A nanobody against a putative Streptomyces response regulator

Our story began at a tryptophan, set on a strand of a putative response regulator from Streptomyces, with hydrophobic residues and several arginines nearby. This protein was the target, and the binder was a nanobody. The structures were modelled, so please take every effect on binding as a prediction.

The target sequence: MEATSTGKSRNPVPDPSVTVSVHGPDPLARAGVVRHLDQQPSVELTHRTGTVAVMLAERLDARAGAELRHLVRGGRQRVVLVAGELREAELLTVMEYGVRAVLWQHRTTPRRLLRAVHRAARAERGEPCGVDRRLTDLFPR

The starting nanobody: QVQLVESGGALVQPGGSLRLSCAASGFAVSLLEMRWYRQAPGKEREWVAGMEPADDGTSYEDSVKGRFTISRDDARNTVYLQMNSLKPEDTAVYYCNVELRRNYWGQGTQVTVSS

Co-folded model of the target and the binder:
């Protein structure tokens, strides 16, 4: 199937896009990110499982942590976390879950987020299963 | 524990080159934005360069663009600052930095550019 590329060369084959899902407890933050990513020809948004999951969390409280755990648990998505702040203890959790990058809400731009998404997609393709015992051990009940 | 240890500072002549290292522990350098700052005598600490996580995106303070390069070795969990075409105004203590809820700093490494 040919992707549509507006305003470009007549050559029909554009670069493959990355499928991205957007998550987090704040619907306004999600909507803002969705709007910016939707304008990017290299991104295809989905509300099902994409190649990359972008998780937005002002703070990594228990609810956000549970959602983050759920996103990484299936092992299918590379997760980029956009956070307002993290404590040292929360950093350990994020590392043990295997999140691919942490970006700060106060510093993140659409371009920075787009770059992180594409790098996360590439890293997953070229790496062996990065799963270690931490994913299993980090999901307390 | 988050820790940063800078090294590689030296006395060099104008026009010379130097590579600084920042060994990190307690987190993966690829996970978070890594930054270099410097503080000249009697001046405030100023941002020099930054490297984005998950991407080799980099940014530089205007006076060092084209002369300084930030880079990273994930296997060694180390960030570098390659400094070329050094000038006397580059004389400072150089600090590595990472942000969480608060900013973490190393002890700094002294760079002196003098004839």
């Amino acid at each position: 199937m040919e992707a549509t590329s507006t305003g470009k060369s007549r050559n029909p084959v554009p670069d493959p896009s990355v499928t991205v899902s957007v998550h987090g407890p704040d619907p306004l933050a999600r909507a803002g990110v969705v709007r910016h990513l939707d304008q990017q020809p290299s991104v295809e948004l989905t509300h099902r499982t994409g190649t990359v999951a972008v998780m937005l969390a002002e703070r990594l409280d228990a609810r956000a942590g549970a959602e983050l755990r759920h996103l990484v648990r299936g092992g299918r998505q590379r997760v980029v976390l956009v956070a307002g702040e993290l404590r040292e203890a929360e950093l350990l959790t994020v590392m043990e879950y295997g999140v691919r990058a942490v970006l700060w809400q106060h510093r993140t731009t659409p371009r920075r987020l787009l770059r992180a998404v594409h790098r996360a997609a590439r890293a997953e393709r070229g790496e062996p299963c990065g799963v270690d015992r931490r994913l299993t051990d980090l999901f307390p009940r | 524990q988050v820790q940063l240890v800078e090294s590689g500072g030296a006395l060099v002549q104008p026009g010379g080159s130097l590579r600084l290292s920042c060994a990190a522990s307690g987190f993966a350098v690829s996970l978070l934005e890594m930054r270099w700052y410097r503080q000249a005598p009697g001046k405030e600490r100023e941002w020099v360069a930054g490297m984005e996580p998950a991407d080799d995106g980099t940014s530089y303070e205007d006076s060092v663009k084209g002369r300084f390069t930030i880079s990273r070795d994930d296997a060694r969990n180390t960030v570098y600052l390659q400094m070329n075409s050094l000038k006397p105004e580059d004389t400072a203590v150089y600090y590595c930095n990472v942000e969480l809820r608060r900013n973490y700093w190393g002890q700094g490494t002294q760079v002196t550019v003098s004839s």

Numbering ran sequentially along each chain, without an antibody scheme. At the outset, the binder's L32, E99 and L100 met that tryptophan, the target's W104. Every mutation was made in the binder, and each trial was compared with the best design up to that point, the parent.

We began in CDR3, where the R101Y variant was expected to bind about as well as the parent. Tyrosine kept the backbone hydrogen bond to the target's L86 and leaned against its R87, where two positive charges had been neighbours. Relieving that repulsion apparently bought little, and the parent stayed.

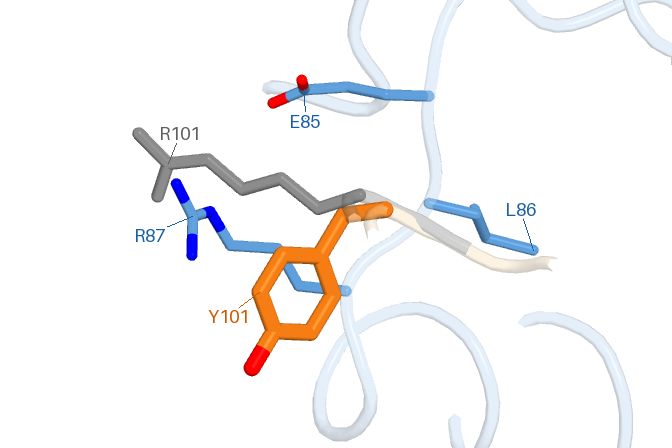
R101Y beside the target's E85, L86 and R87, with the old side chain gray, the new one orange and the target's residues blue. In every panel, a dashed line is a polar contact in that particular model; only those that persist from model to model count as bonds in the text.

Introducing E99Y, also in CDR3, gave a large decline in predicted binding. The glutamate had rested against the target's W104 and hydrogen-bonded to its H106. The variant could not be placed reliably, so the loss of that bond was only a possible cause.

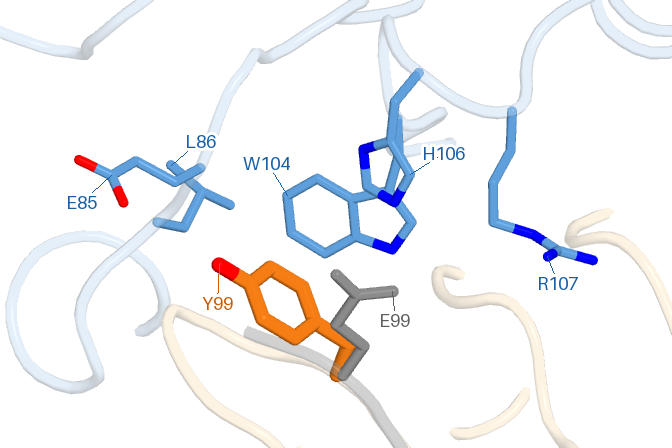
E99Y, laid onto the earlier design's pose, near the target's W104, H106 and R107.

Carrying G26W/E99Y/R101Y, the nanobody was probably a stronger binder than the parent. In CDR1, glycine had only grazed the target, whereas tryptophan reached its L92 and F139 and made a backbone hydrogen bond with L138. The binder's Y99 lay against the target's W104 and H106, and Y101 along E85, L86 and R87.

Notice that E99Y had been very costly alone. Perhaps the new CDR1 contacts steadied a pose that suited it, but G26W was never tested separately. All three mutations were carried forward.

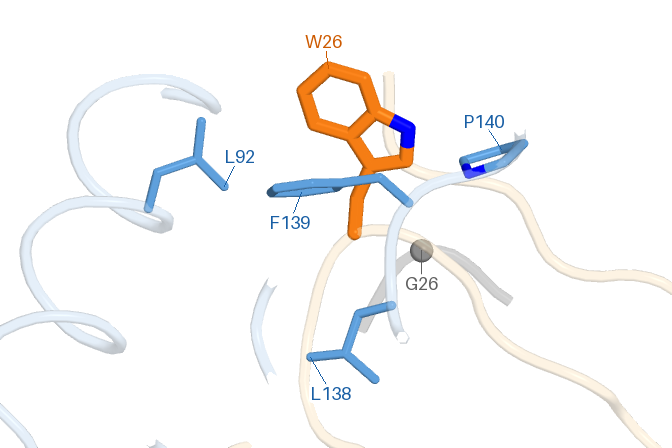
G26W with the target's L92, L138, F139 and P140.

A28P, in CDR1, improved predicted binding. Alanine had hardly reached the target's M95 and L138, and proline settled against both. Its ring plausibly filled that hydrophobic spot and stiffened the loop. Although the binder's F27 and L31 let go of M95, and V2 lost a hydrogen bond to the target's E88, this became the parent.

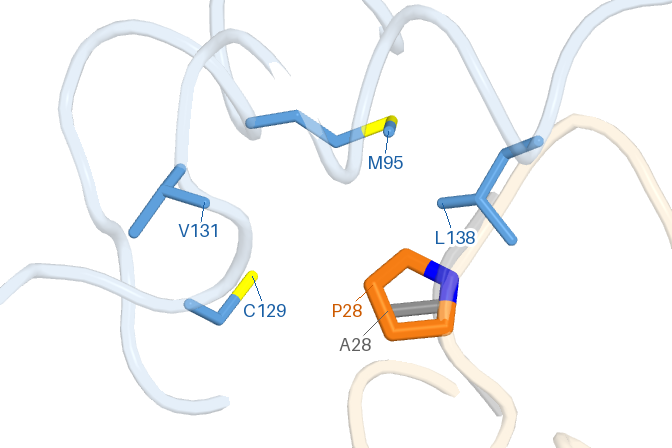
A28P with the target's M95, C129, V131 and L138.

What R35K did to predicted binding was essentially nothing. Lysine, like arginine, put a positive charge on the binder close to the target's R107. The electrostatics were much the same, and we kept the parent.

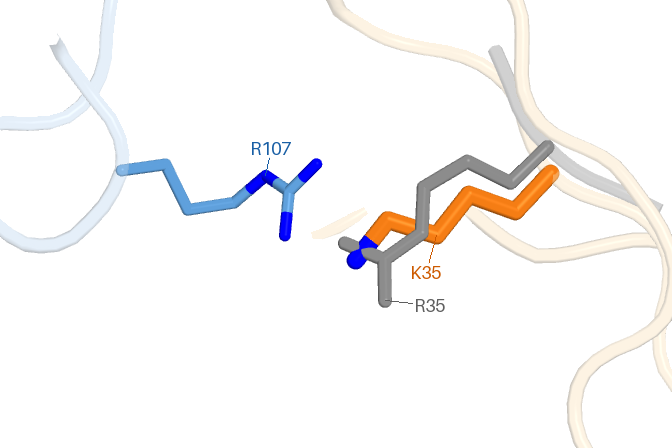
R35K beside the target's R107.

The E33V variant was expected to bind far less tightly than the parent. This CDR1 glutamate had formed a salt bridge with the target's R107, which valine could not replace. No dependable pose emerged.

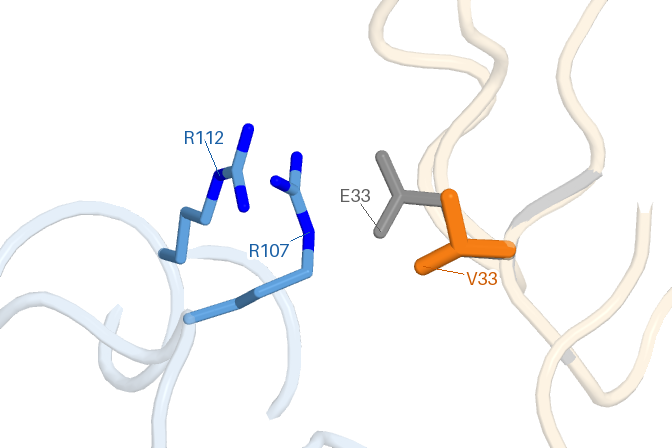
E33V, laid onto the earlier design's pose, near the target's R107 and R112.

Introducing E33I brought a steep fall in predicted binding, again with an uncertain pose. A larger hydrophobic side chain was no substitute for the bridge to the target's R107, suggesting that the charge was what mattered.

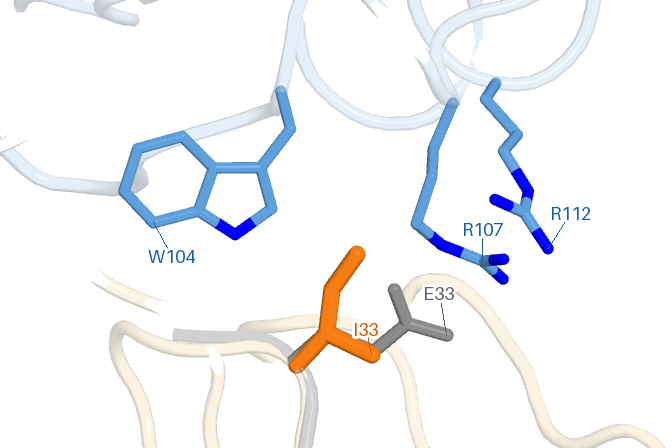
E33I, laid onto the earlier design's pose, near the target's W104, R107 and R112.

With E33I/D55L/Y104W, the nanobody was probably a much weaker binder than the parent. Besides the glutamate's salt bridge, this removed one from D55 in CDR2 to the target's R115, and the hydroxyl of the binder's Y104, which had hydrogen-bonded to the target's E88. The placement was unreliable, and because E33I was so damaging alone, we learned little about the other two.

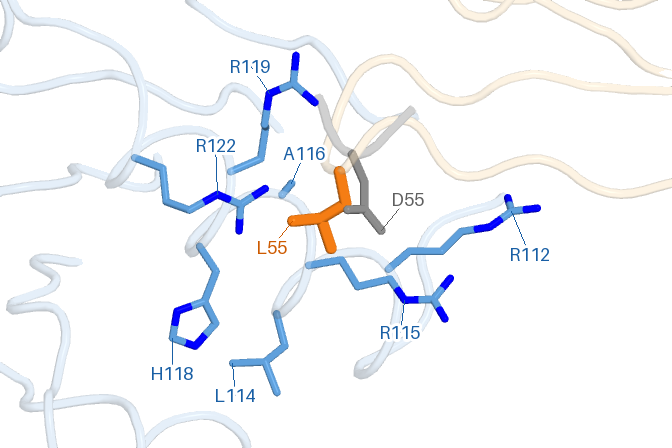
D55L, laid onto the earlier design's pose, near the target's R112, R115, H118 and R119.

L31H, in CDR1, sharply weakened predicted binding. Leucine had nestled among the target's V94, V99, A101 and V102. Histidine kept the backbone bond to V102 but shifted toward M95 and R100, hydrogen-bonding to the backbone of V99. That polar contact seemed a poor exchange for a good hydrophobic fit.

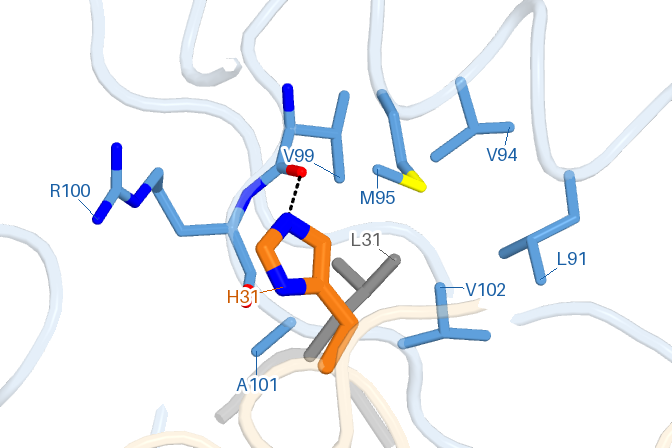
L31H among the target's V94, M95, V99, R100, A101 and V102.

What P53W/D55Q/L100V did to predicted binding was reduce it greatly. In the parent, P53 of CDR2 had sat against the target's A101 and L103, D55 had paired with its R115, and L100 of CDR3 had touched its L91 and W104. Crowding, lost charge or lost bulk could each have hurt, and with no trustworthy pose we could not separate them.

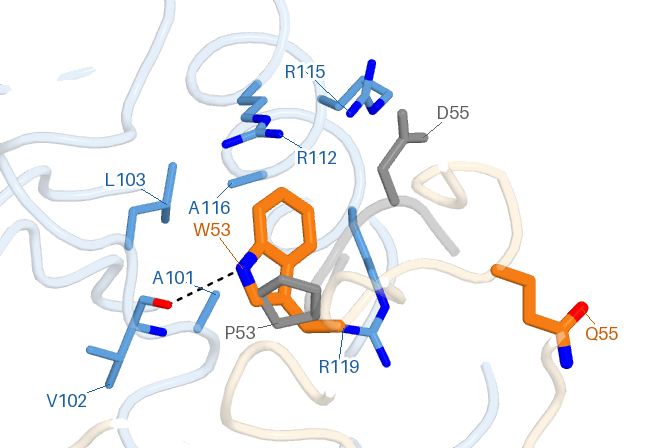
P53W and D55Q near the target's A101, L103, R115 and R119.

The R35Y variant was expected to bind more tightly than the parent. Tyrosine only brushed the target's R107 and R112, so the likely benefit was removing the positive charge that lysine had preserved. The binder's Y99 now reached R107, and E33 traded R107 for R112 as its salt-bridge partner. In CDR2, the P53 backbone bonded to the target's R119, and A54 met R115. We carried R35Y forward.

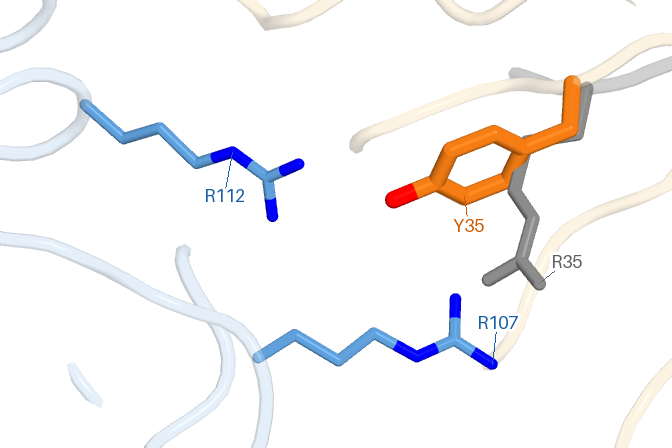
R35Y beside the target's R107 and R112.

Introducing S30G/E33G/Y35L into CDR1 produced a large drop in predicted binding. Positions 30 and 35 made only glancing contact before and after, but G33 gave up the salt bridge to the target's R112, and the binder's E52 lost its bridge to R115. This fitted the earlier results at position 33, though the extra glycines might also have loosened the loop.

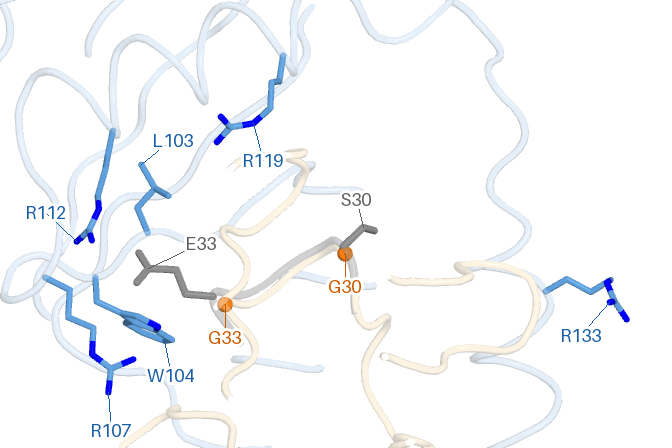
E33G and S30G with the target's W104, R107, R112 and R119.

Carrying S30W, the nanobody probably bound no differently from the parent. Serine had scarcely met the target, while tryptophan lay against its R100 and P128. Meanwhile the binder's framework residue N77 lost touch with the target's L138. Added contact gave no clear advantage, so serine stayed.

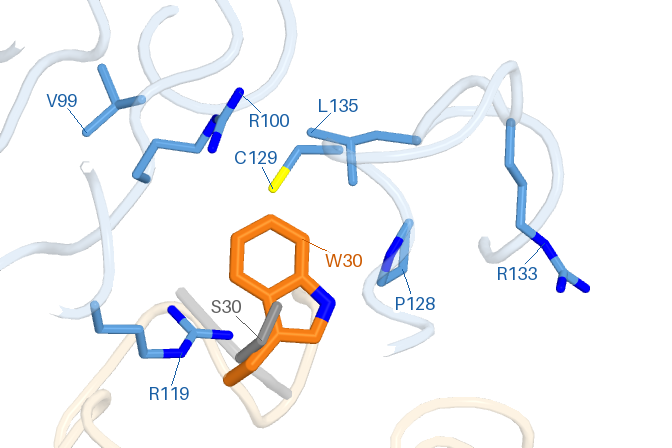
S30W near the target's V99, R100, P128 and C129.

W26M/Y35A/L100I weakened predicted binding severely. Methionine lost the backbone bond to the target's L138 and only skimmed F139. Alanine made no lasting contact, and the gains that had accompanied Y35 disappeared. Isoleucine touched the target's L86 but left L91 and W104. Any of these losses could have contributed.

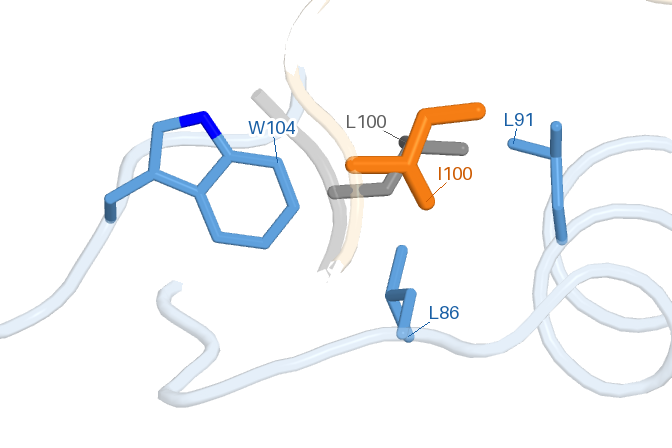
L100I with the target's L86, L91 and W104.

What L31V did to predicted binding was lower it. Valine kept the target's A101 and V102, including the backbone bond, but fell short of V94 and V99. The binder's L100 also lost its backbone bond to the target's L86. Taken with histidine, this suggested that the position needed both leucine's hydrophobicity and its reach.

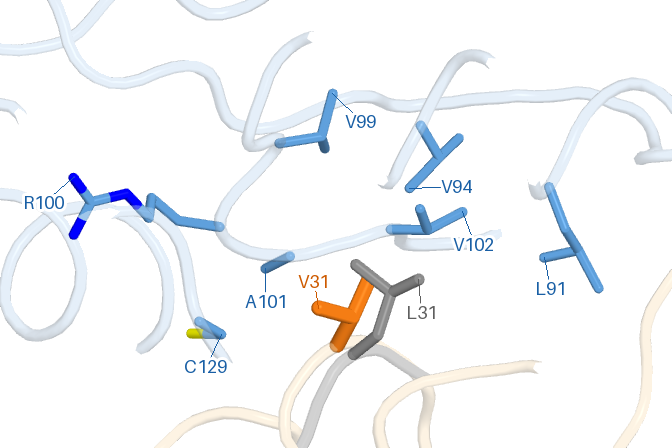
L31V among the target's V94, V99, A101 and V102.

The L100W variant was expected to bind far less tightly than the parent. Tryptophan still touched the target's L91 and W104 and spread across L86, R87 and E88. But the binder's V2 and Y104 lost their hold on E88, and F27 came away from L91. The big ring seemed to gain its contacts by displacing its neighbours.

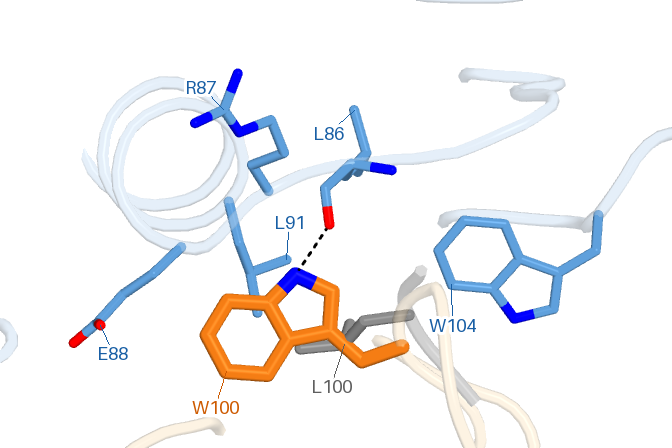
L100W with the target's L86, R87, E88, L91 and W104.

The best design overall therefore carried G26W/A28P/R35Y/E99Y/R101Y. It was predicted to bind far better than the starting nanobody, and its interface was modelled with confidence.

The final sequence: QVQLVESGGALVQPGGSLRLSCAASWFPVSLLEMYWYRQAPGKEREWVAGMEPADDGTSYEDSVKGRFTISRDDARNTVYLQMNSLKPEDTAVYYCNVYLYRNYWGQGTQVTVSS

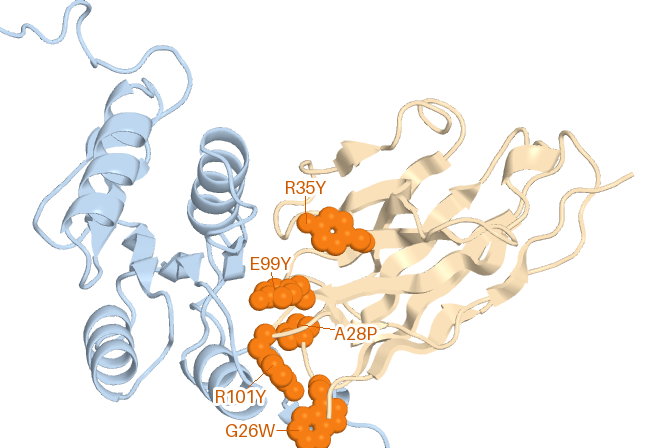
The final complex, with the target pale blue, the binder pale orange and the side chains that differ from the start as orange spheres.

So what did this target want? The predictions favored hydrophobic side chains of the right size at the centre: leucine at binder position 31, reaching the target's V94 and V99, and leucine at 100, against its L91 and W104. Backbone hydrogen bonds from these positions to the target's V102 and L86 accompanied that fit. Proline at 28 suited the target's M95 and L138. Tryptophan at 26 and tyrosines at 99 and 101 extended the interface, though they were favored only as a set.

Facing the target's arginines, the predictions favored glutamate at binder position 33, with E52 also making salt bridges, and an uncharged tyrosine at 35. They argued against losing the acid at 33, keeping a positive charge at 35, putting a polar or shorter side chain at 31, or placing a bulky ring at 100. Extra contact alone, as at position 30, did not earn a better prediction.